An antibody approaching this site has to satisfy two kinds of chemistry at once. Methionines, aromatic rings and glycines offer nonpolar surface, while the acidic side chains, histidines and backbone groups among them need polar partners if they are to give up their water. The target is the Regulator of ribonuclease activity B domain-containing protein from Jannaschia, possibly a single domain of it. All structures and binding effects here are predictions from scored computer models, not measurements.

Target sequence: MTFDYAAQKAETERLWAEMSAAHDLPAEGRLDLHFFPDGADADATEFMGWLEDNGFEVEHYPADDDPEEGDDGRETIEAQTGVMPLSPATIHAEERRTTEAALRFGFRPDGWGFMGA

Starting antibody Fv: VH: QVQLVESGGGVVRPGRSLRLSCAASGFTVRSSEMNWVRQAPGKGLEWVAYIRNGGDTTYYRDSVKGRFTISRDDSKNTLYLQMNSLRTEDTAVYYCARASLKYSKNPNPVRWINVWGLGTTVTVSS VL: DIVMTQSPLSLSVTPGEPASISCRSSQSLVNPNGHNLLDWYLQKPGHSPQLLIYLASNRFSGVPDRFSGSGSGTEYTLKISRVEAEDVGVYYCMQTYQDPLTFGQGTKLEIK

Co-folded model of the target and the binder:
């Protein structure tokens, strides 16, 4: 029921540590965040509106009635930040504020990513 | 403008060595995954080696492992391929190439080569 | 090693007509995140290769929208909706799923 933000933060910290041990990660970049609906009552229009009002570039992929092999056809919302510092702390700050909004509109977080140099 | 320029190719006998250089401009070699790809006369593309961004981790195709060494000099923004014990089948145009990486919540990034150099020709013949 | 097999190996097309090139891999190229680790390149006569499509379906910056990629698993397709004279050259698919990275044999596209 209650979303576990401490677990989300810990996972982000762990993944960053693994990536930075193997790679020279960029100091800044645009962060991509992904969301799926958490039920039939998810309000994509309101969630996308909130994301746009809060500075994200938004892509919406509606549910696909005829998905290709390897694709579940699930509705997806993708949000991209402007150029920002990239660190476990700054990534989790974006995760937290967007997850709080997503849950209000019936969406759940499904990861993040960013481009390398 | 992003650019890669190879040099150091030539004609050599089997068993000899060459060192290829790749001068980069418009980006930092250290921050990118760098590759060598070759193309024998009239043939297709063949990946040779890459060096990971930021570190010294390297990978080679089996046919060159132990003979070729990929490296970089961050102060000169230059990638190298040291080619020892050259064989006639190493005859090719050698391309320097940069890959972009995309990181995600999973630790293994995905990659694609998005910048290619002009190529330098290596001919190994007796 | 993952074997990449292209067909056809040669293609002659009337300007303005569509073209389709297929690429088959000896094993699935889908990673745990669901990405299809297959890229497409064009090598124009006398030039270095250039990226067209990455991760099966993403058009690289500056590539005309007449180029599209599709496919999943072991079967991939590059389509050109209306071939132009500047599209002549050799097309290669490449997998980045595992080392060593491997290319298809190439498909030569010519104008009739």
């Amino acid at each position: 029921m209650t979303f576990d933000y401490a677990a989300q933060k810990a996972e982000t910290e762990r993944l960053w540590a693994e990536m930075s041990a193997a790679h020279d990660l960029p100091a800044e970049g645009r962060l991509d965040l992904h969301f799926f609906p958490d039920g039939a009552d998810a309000d994509a229009t309101e969630f996308m509106g909130w994301l746009e009002d809060n500075g994200f570039e938004v892509e919406h992929y509606p549910a696909d009635d005829d998905p290709e092999e390897g694709d579940d056809g699930r509705e997806t919302i993708e949000a991209q930040t402007g150029v920002m510092p990239l660190s476990p702390a700054t990534i989790h700050a974006e995760e937290r504020r967007t997850t709080e909004a997503a849950l209000r509109f019936g969406f759940r977080p499904d990861g993040w990513g960013f481009m390398g140099a | 403008q992003v650019q890669l320029v190879e040099s150091g190719g030539g004609v050599v006998r089997p068993g000899r060595s060459l060192r290829l250089s790749c001068a980069a401009s418009g980006f930092t070699v250290r921050s990118s995954e760098m590759n060598w790809v070759r193309q024998a006369p009239g043939k297709g593309l063949e990946w040779v080696a890459y060096i990971r961004n930021g570190g010294d981790t390297t990978y080679y195709r089996d046919s060159v492992k132990g003979r070729f060494t990929i490296s970089r000099d961050d102060s000169k923004n230059t990638l190298y391929l040291q080619m020892n014990s050259l064989r006639t089948e190493d005859t090719a145009v050698y391309y320097c190439a940069r890959a972009s990486l995309k990181y995600s919540k999973n630790p293994n990034p995905v990659r694609w080569i998005n910048v290619w150099g002009l190529g330098t020709t290596v001919t190994v013949s007796s | 090693d993952i074997v990449m097999t292209q067909s056809p190996l040669s293609l002659s097309v009337t300007p303005g007509e569509p073209a389709s090139i297929s690429c088959r891999s000896s094993q699935s190229l889908v990673n745990p995140n669901g990405h299809n680790l297959l890229d497409w390149y064009l090598q124009k006569p006398g030039h270095s290769p250039q990226l067209l499509i990455y991760l099966a379906s993403n058009r690289f910056s500056g590539v005309p929208d007449r180029f599209s990629g599709s496919g999943s698993g072991t079967e991939y397709t590059l389509k050109i909706s209306r071939v132009e004279a500047e599209d002549v050259g050799v097309y290669y698919c490449m997998q980045t799923y595992q080392d060593p990275l491997t290319f298809g044999q190439g498909t030569k596209l010519e104008i009739k």

Antibody residues carry H: for the heavy chain or L: for the light chain and are numbered sequentially along each. Residues without a prefix belong to the target. Each variant is built on and compared with the template, the best design so far. The first template is the starting Fv, which has no reliably modelled position on the target.

H:Y103->R, in CDR-H3, is predicted to be damaging. It trades an aromatic ring for a flexible cation, but neither complex is modelled well enough for contacts to explain the result.

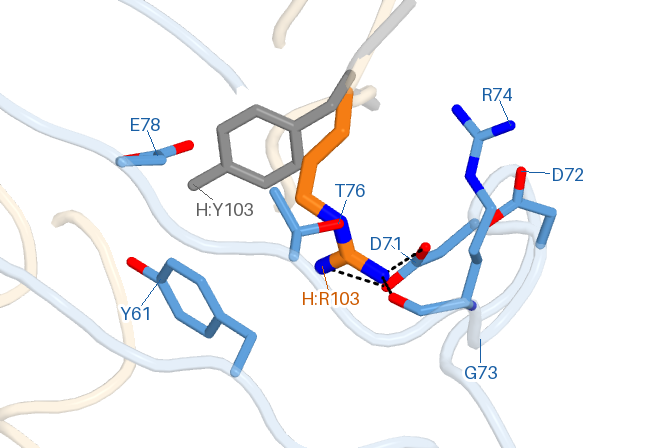
H:Y103->R near target D71, D72 and E78, with the old binder laid onto the new pose; the old side chain is gray, the new one orange and the target's residues blue. Each close-up shows one of several predicted models, with close polar atoms joined by dashes; a bond that most other predictions lack is treated as absent in the text.

H:L101->I + H:K102->H + H:S104->R is inferior by the score. The binding mode remains uncertain, so these CDR-H3 mutations have no structural explanation either.

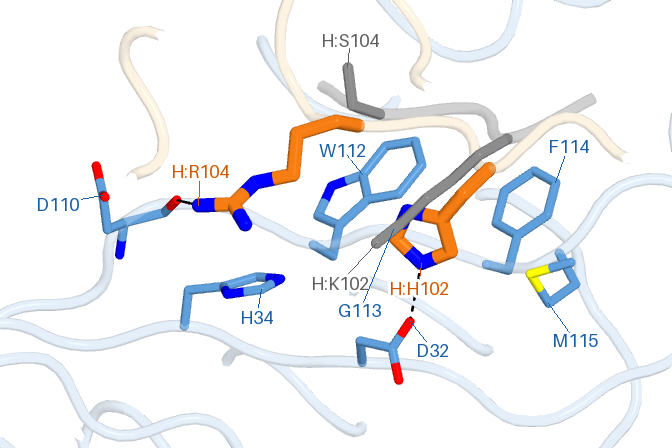
H:K102->H and H:S104->R with target D32, H34, D110 and W112.

For H:S32->V + H:R52->K + H:W112->R, one mutation in each heavy-chain CDR, the predicted effect is negative. There is still no dependable pose, and the starting Fv remains the template.

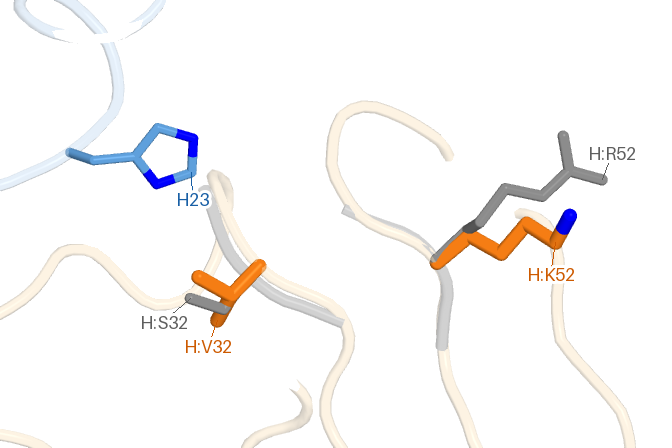
H:R52->K and H:S32->V near target H23, with the old binder laid onto the new pose.

H:R52->T + H:S100->A + H:K102->Y is predicted to be strongly advantageous. The antibody now takes a defined position, with H:Y102 lying against the strand residues G113, F114 and M115 and hydrogen bonding to D32. Tyrosine plausibly suits this spot because glycine leaves room for a flat ring while the hydroxyl serves the acid. H:A100 only grazes M115, and H:T52 in CDR-H2 has no lasting contact, though either may share the credit. All three mutations enter the template.

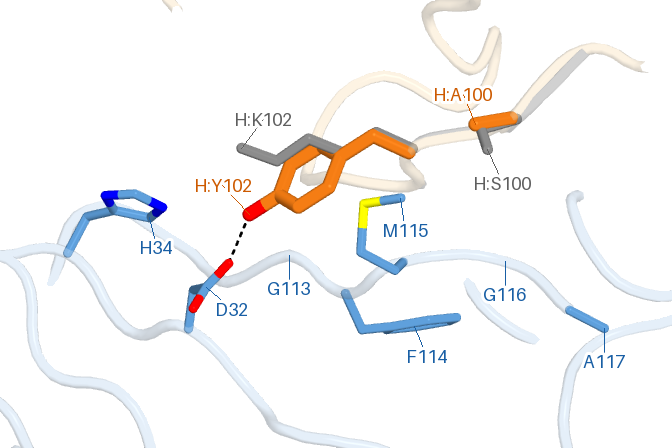
H:K102->Y and H:S100->A with target D32, G113, F114 and M115.

H:S104->Y is superior by the score. Serine only brushes M19, W112 and G113, whereas tyrosine rests against H34 and W112 and hydrogen bonds to the D110 backbone. The larger side chain appears to fill space that serine leaves empty. The framework residue L:S72 also comes into contact with E69 in a target loop. H:Y104 is carried forward.

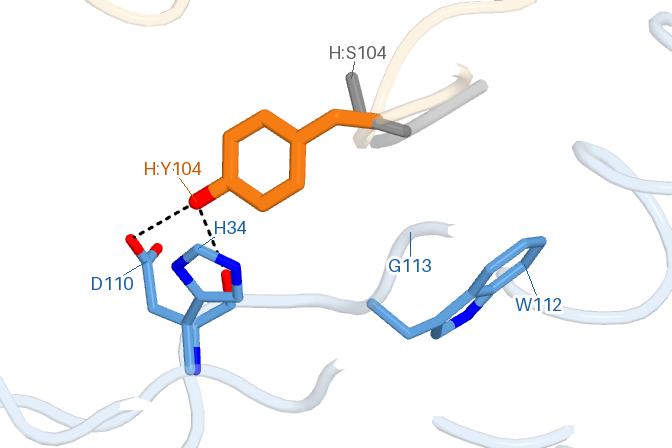
H:S104->Y with target H34, D110, W112 and G113.

The predicted effect of H:R30->Y + H:N53->D + H:Y103->L + H:W112->L is strongly negative. H:D53 loses asparagine's hydrogen bonds to H23 and the D24 backbone, perhaps because an acid is unwelcome beside D24. H:L103 keeps M19 and F114, including the backbone bond to the latter, but no longer reaches H23, L25 or G116. H:Y30 gives up a faint contact with D24, while H:L112 still meets M115. The losses at H:53 and H:103 are the likeliest causes, although neither is isolated.

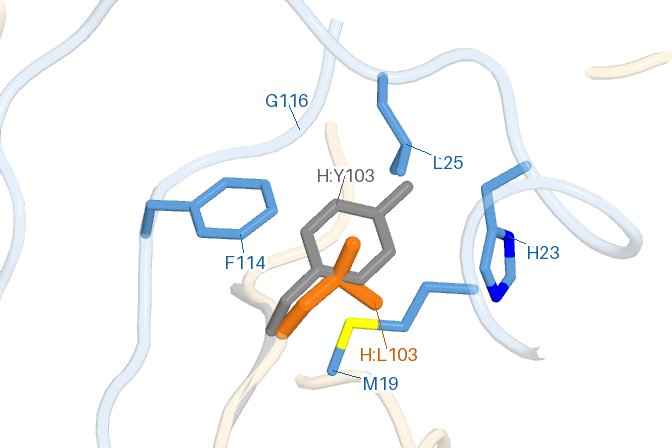
H:Y103->L with target M19, H23, L25, F114 and G116.

H:K105->W is predicted to be damaging. Lysine lies along D110 and G111 and forms a salt bridge with D110. Tryptophan keeps the backbone bond to W112 and adds packing on E11, L15 and W112, but cannot pair with the acid. The extra surface seems not to repay the lost charge pair.

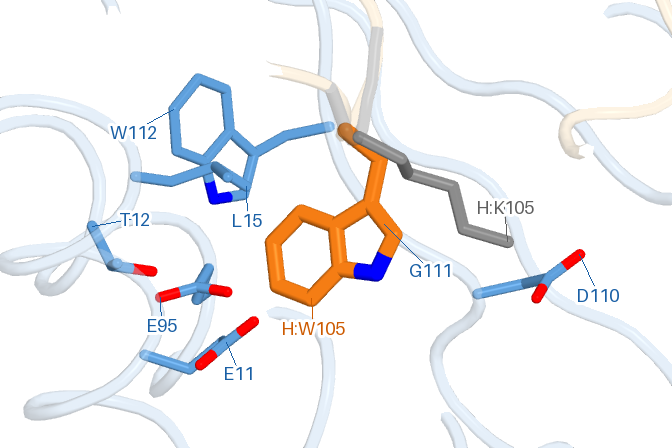
H:K105->W with target E11, L15, D110 and W112.

H:S31->T + H:Y102->A + H:Y104->R + H:K105->F is far inferior by the score. Three CDR-H3 positions lose interactions together. H:A102 retains only M115, H:R104 skims the strands without tyrosine's hold on H34 and D110, and H:F105 forfeits the salt bridge. H:T31 stays peripheral. The cost cannot be divided among them.

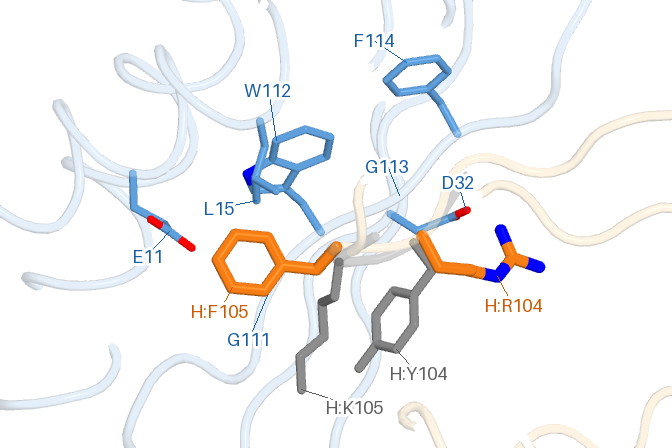
H:K105->F and H:Y104->R with target E11, L15, D32 and W112.

With H:S32->N + H:G54->F + H:Y104->L, the predicted effect is strongly negative. Leucine, shorter than tyrosine and lacking a polar tip, loses the packing on H34 and W112 and the bond to D110. H:F54 gains contact with A21, A22 and H23, but neighbouring H:N53 loses both hydrogen bonds. H:K105 picks up a salt bridge with E95 while ceasing to pack against D110, and H:N32 remains marginal. The new contacts apparently fail to replace the old ones.

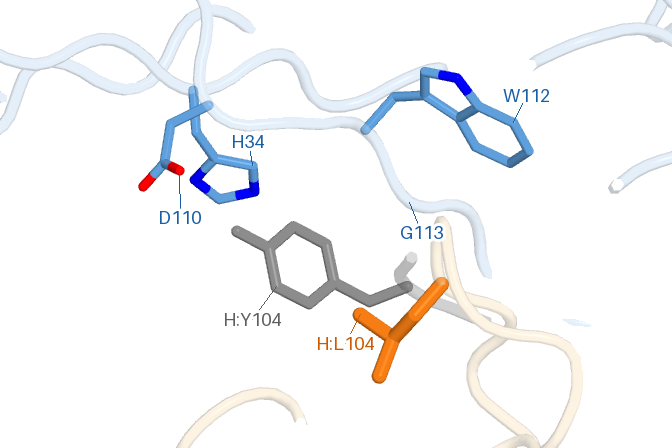
H:Y104->L with target H34, D110, W112 and G113.

H:S31->T + H:Y104->R + H:N106->S + H:N114->D is predicted to be tolerated, with no clear gain, so the template stays. This time H:R104 lies against H34, keeps the bond to the D110 backbone and adds a salt bridge with D110. That may offset the loss of the ring and of the backbone bond between H:K105 and W112. The other three positions make little or no contact. Arginine thus seems a workable substitute in some settings, here with H:Y102 and H:K105 still present.

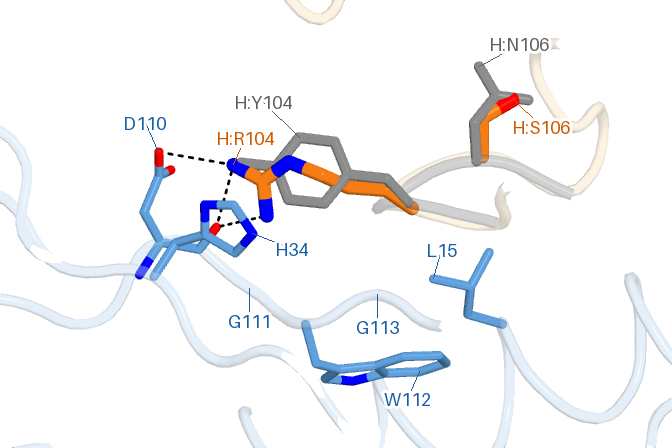
H:Y104->R and H:N106->S with target L15, H34, D110 and W112.

H:S32->G + H:A100->Y + H:K105->I is predicted to be severely damaging. The model no longer places the antibody reliably. Isoleucine cannot supply lysine's salt bridge, and tyrosine might crowd the space near M115, but without a pose these are only conjectures.

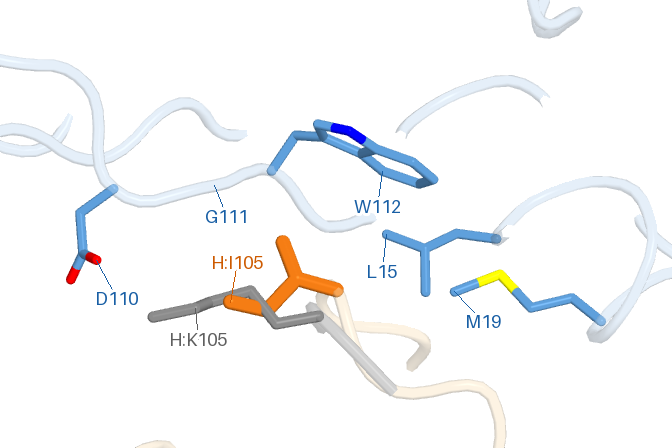
H:K105->I with target L15, D110, G111 and W112.

The predicted effect of H:T52->E is neutral. Glutamate just reaches A22 and H23, where threonine has no stable contact, and H:N53 settles against H23. Such light contact seems to matter little, and the template is unchanged.

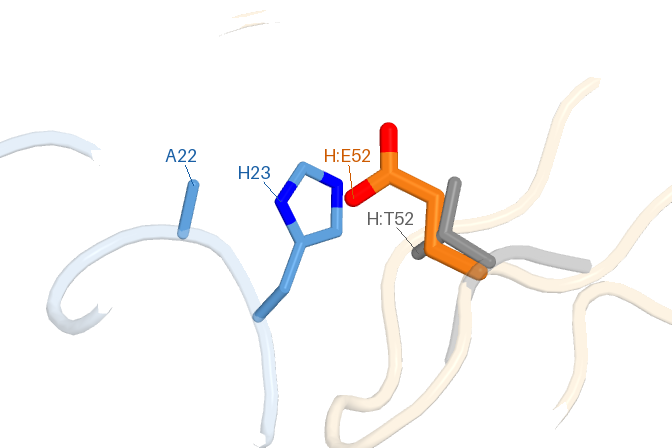
H:T52->E with target A22 and H23.

H:T52->E + H:A100->Q + H:N106->Y + L:H35->Y is superior by the score. Where alanine hardly meets M115, glutamine lies against it and hydrogen bonds to the G116 backbone. Nearby, H:R98 gains a bond to the A117 backbone. At H23, two residues exchange roles: H:Y103 now supplies the hydrogen bond and H:N53 the packing. H:Q100 is the most plausible contributor, since H:E52 alone is neutral, H:Y106 only brushes L15 and M19, and L:Y35 has no persistent contact. It is not tested alone, however, and all four mutations join the template.

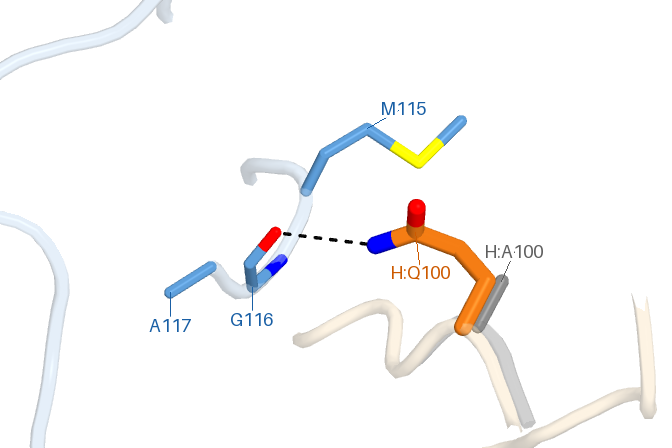
H:A100->Q with target M115, G116 and A117.

For H:S31->D + H:Y104->W + L:N36->I, the predicted effect is negative. Tryptophan covers the same residues as tyrosine but lacks the hydrogen bonds that the template makes to H34 and the D110 backbone. H:Y103 also loses its bond to H23. Closer contact between H:D31 and A117, and a light touch of L:I36 on E69, do not compensate. This suggests that H:104 needs a well-placed polar group as well as bulk.

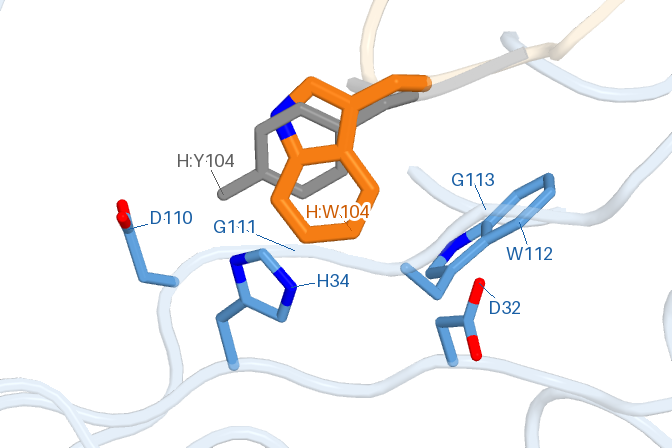
H:Y104->W with target H34, D110, G111, W112 and G113.

H:L101->V + H:K105->W + H:Y106->E + L:N33->L is far inferior by the score. The pose shifts, H:V101 loses the backbone bond to G116, and H:W105 loses both the D110 salt bridge and the backbone bond to W112. H:E106 brings a negative charge close to E18 on the helix, which probably adds repulsion. Hydrogen bonds from H:N53 to D24, H:Y103 to H23 and H:Y104 to H34 also disappear, while L:L33 has no steady partner.

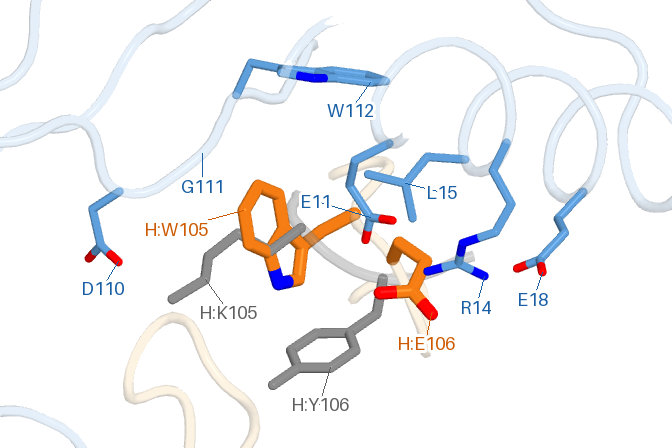
H:K105->W and H:Y106->E with target L15, E18, D110 and W112.

H:S31->R + H:S32->T + H:Y104->K + H:K105->E is predicted to be strongly damaging. H:E105 gains a hydrogen bond to W112, but the charge reversal removes the D110 salt bridge and sets an acid near E95, a likely double penalty. H:K104 still reaches H34 and the D110 backbone, yet lacks the ring's broad contact with G111, W112 and G113. In CDR-H1, H:R31 leans on A117 and H:T32 remains marginal.

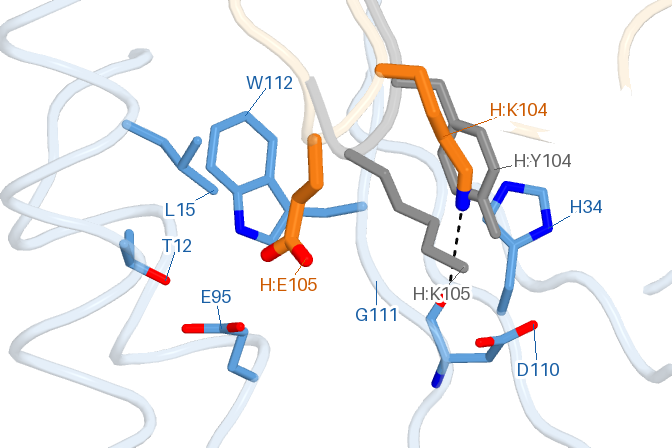
H:K105->E and H:Y104->K with target H34, E95, D110 and W112.

The predicted effect of H:Y102->N is strongly negative. Asparagine keeps only M115, losing the bond to D32 and the packing on D32, G113 and F114. H:Y104 also loses its packing on G111 and G113. Because this mutation comes alone, it shows how much the predicted binding depends on H:Y102, whose ring may also help seat the rest of the loop.

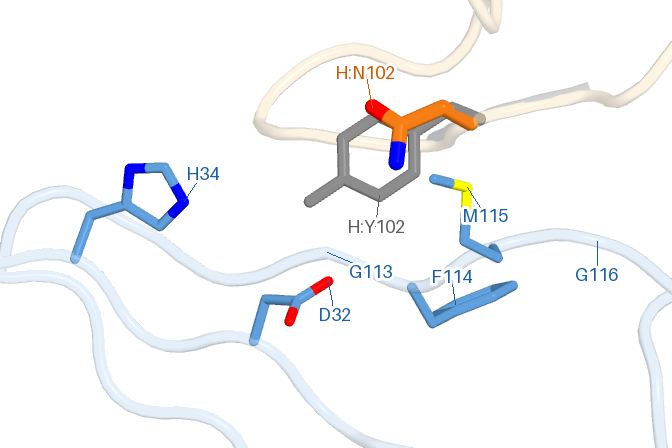
H:Y102->N with target D32, G113, F114 and M115.

The best design overall is the template that differs from the start by H:R52->E + H:S100->Q + H:K102->Y + H:S104->Y + H:N106->Y + L:H35->Y. It is far superior to the start by the score, and its interface is confidently modelled.

Final sequence: VH: QVQLVESGGGVVRPGRSLRLSCAASGFTVRSSEMNWVRQAPGKGLEWVAYIENGGDTTYYRDSVKGRFTISRDDSKNTLYLQMNSLRTEDTAVYYCARAQLYYYKYPNPVRWINVWGLGTTVTVSS VL: DIVMTQSPLSLSVTPGEPASISCRSSQSLVNPNGYNLLDWYLQKPGHSPQLLIYLASNRFSGVPDRFSGSGSGTEYTLKISRVEAEDVGVYYCMQTYQDPLTFGQGTKLEIK

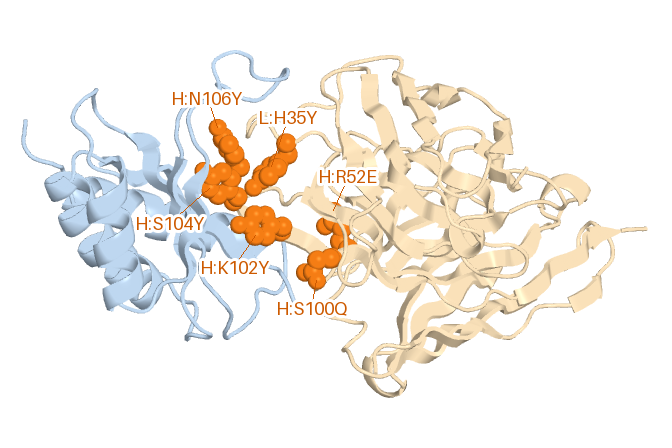
The whole final complex, with the target pale blue, the antibody pale orange and side chains that differ from the start as orange spheres.

The predictions favor a CDR-H3 that runs along the target from D110 to A117, with backbone bonds from H:101 to G116, H:103 to F114 and H:105 to W112. Single mutations give the firmest support to three side chains: tyrosine at H:102 to cover the strand and reach D32, tyrosine at H:104 to combine packing with bonds to H34 and D110, and lysine at H:105 to pair with D110. Arginine at H:104 is tolerated in one combination. Less direct evidence favors glutamine at H:100 beside M115 and G116, tyrosine at H:103 between helix and strand, and asparagine at H:53 beside H23 and D24. At the rim, H:R30 pairs with D24, and the light chain adds a small patch on E68 and E69.

The predictions disfavor small side chains at H:102, small or purely aliphatic ones at H:104, loss of the positive charge at H:105, and probably acids facing E18, D24 or E95. Added bulk tends to help when it brings a hydrogen bond with it, and to cost when it displaces an existing polar interaction.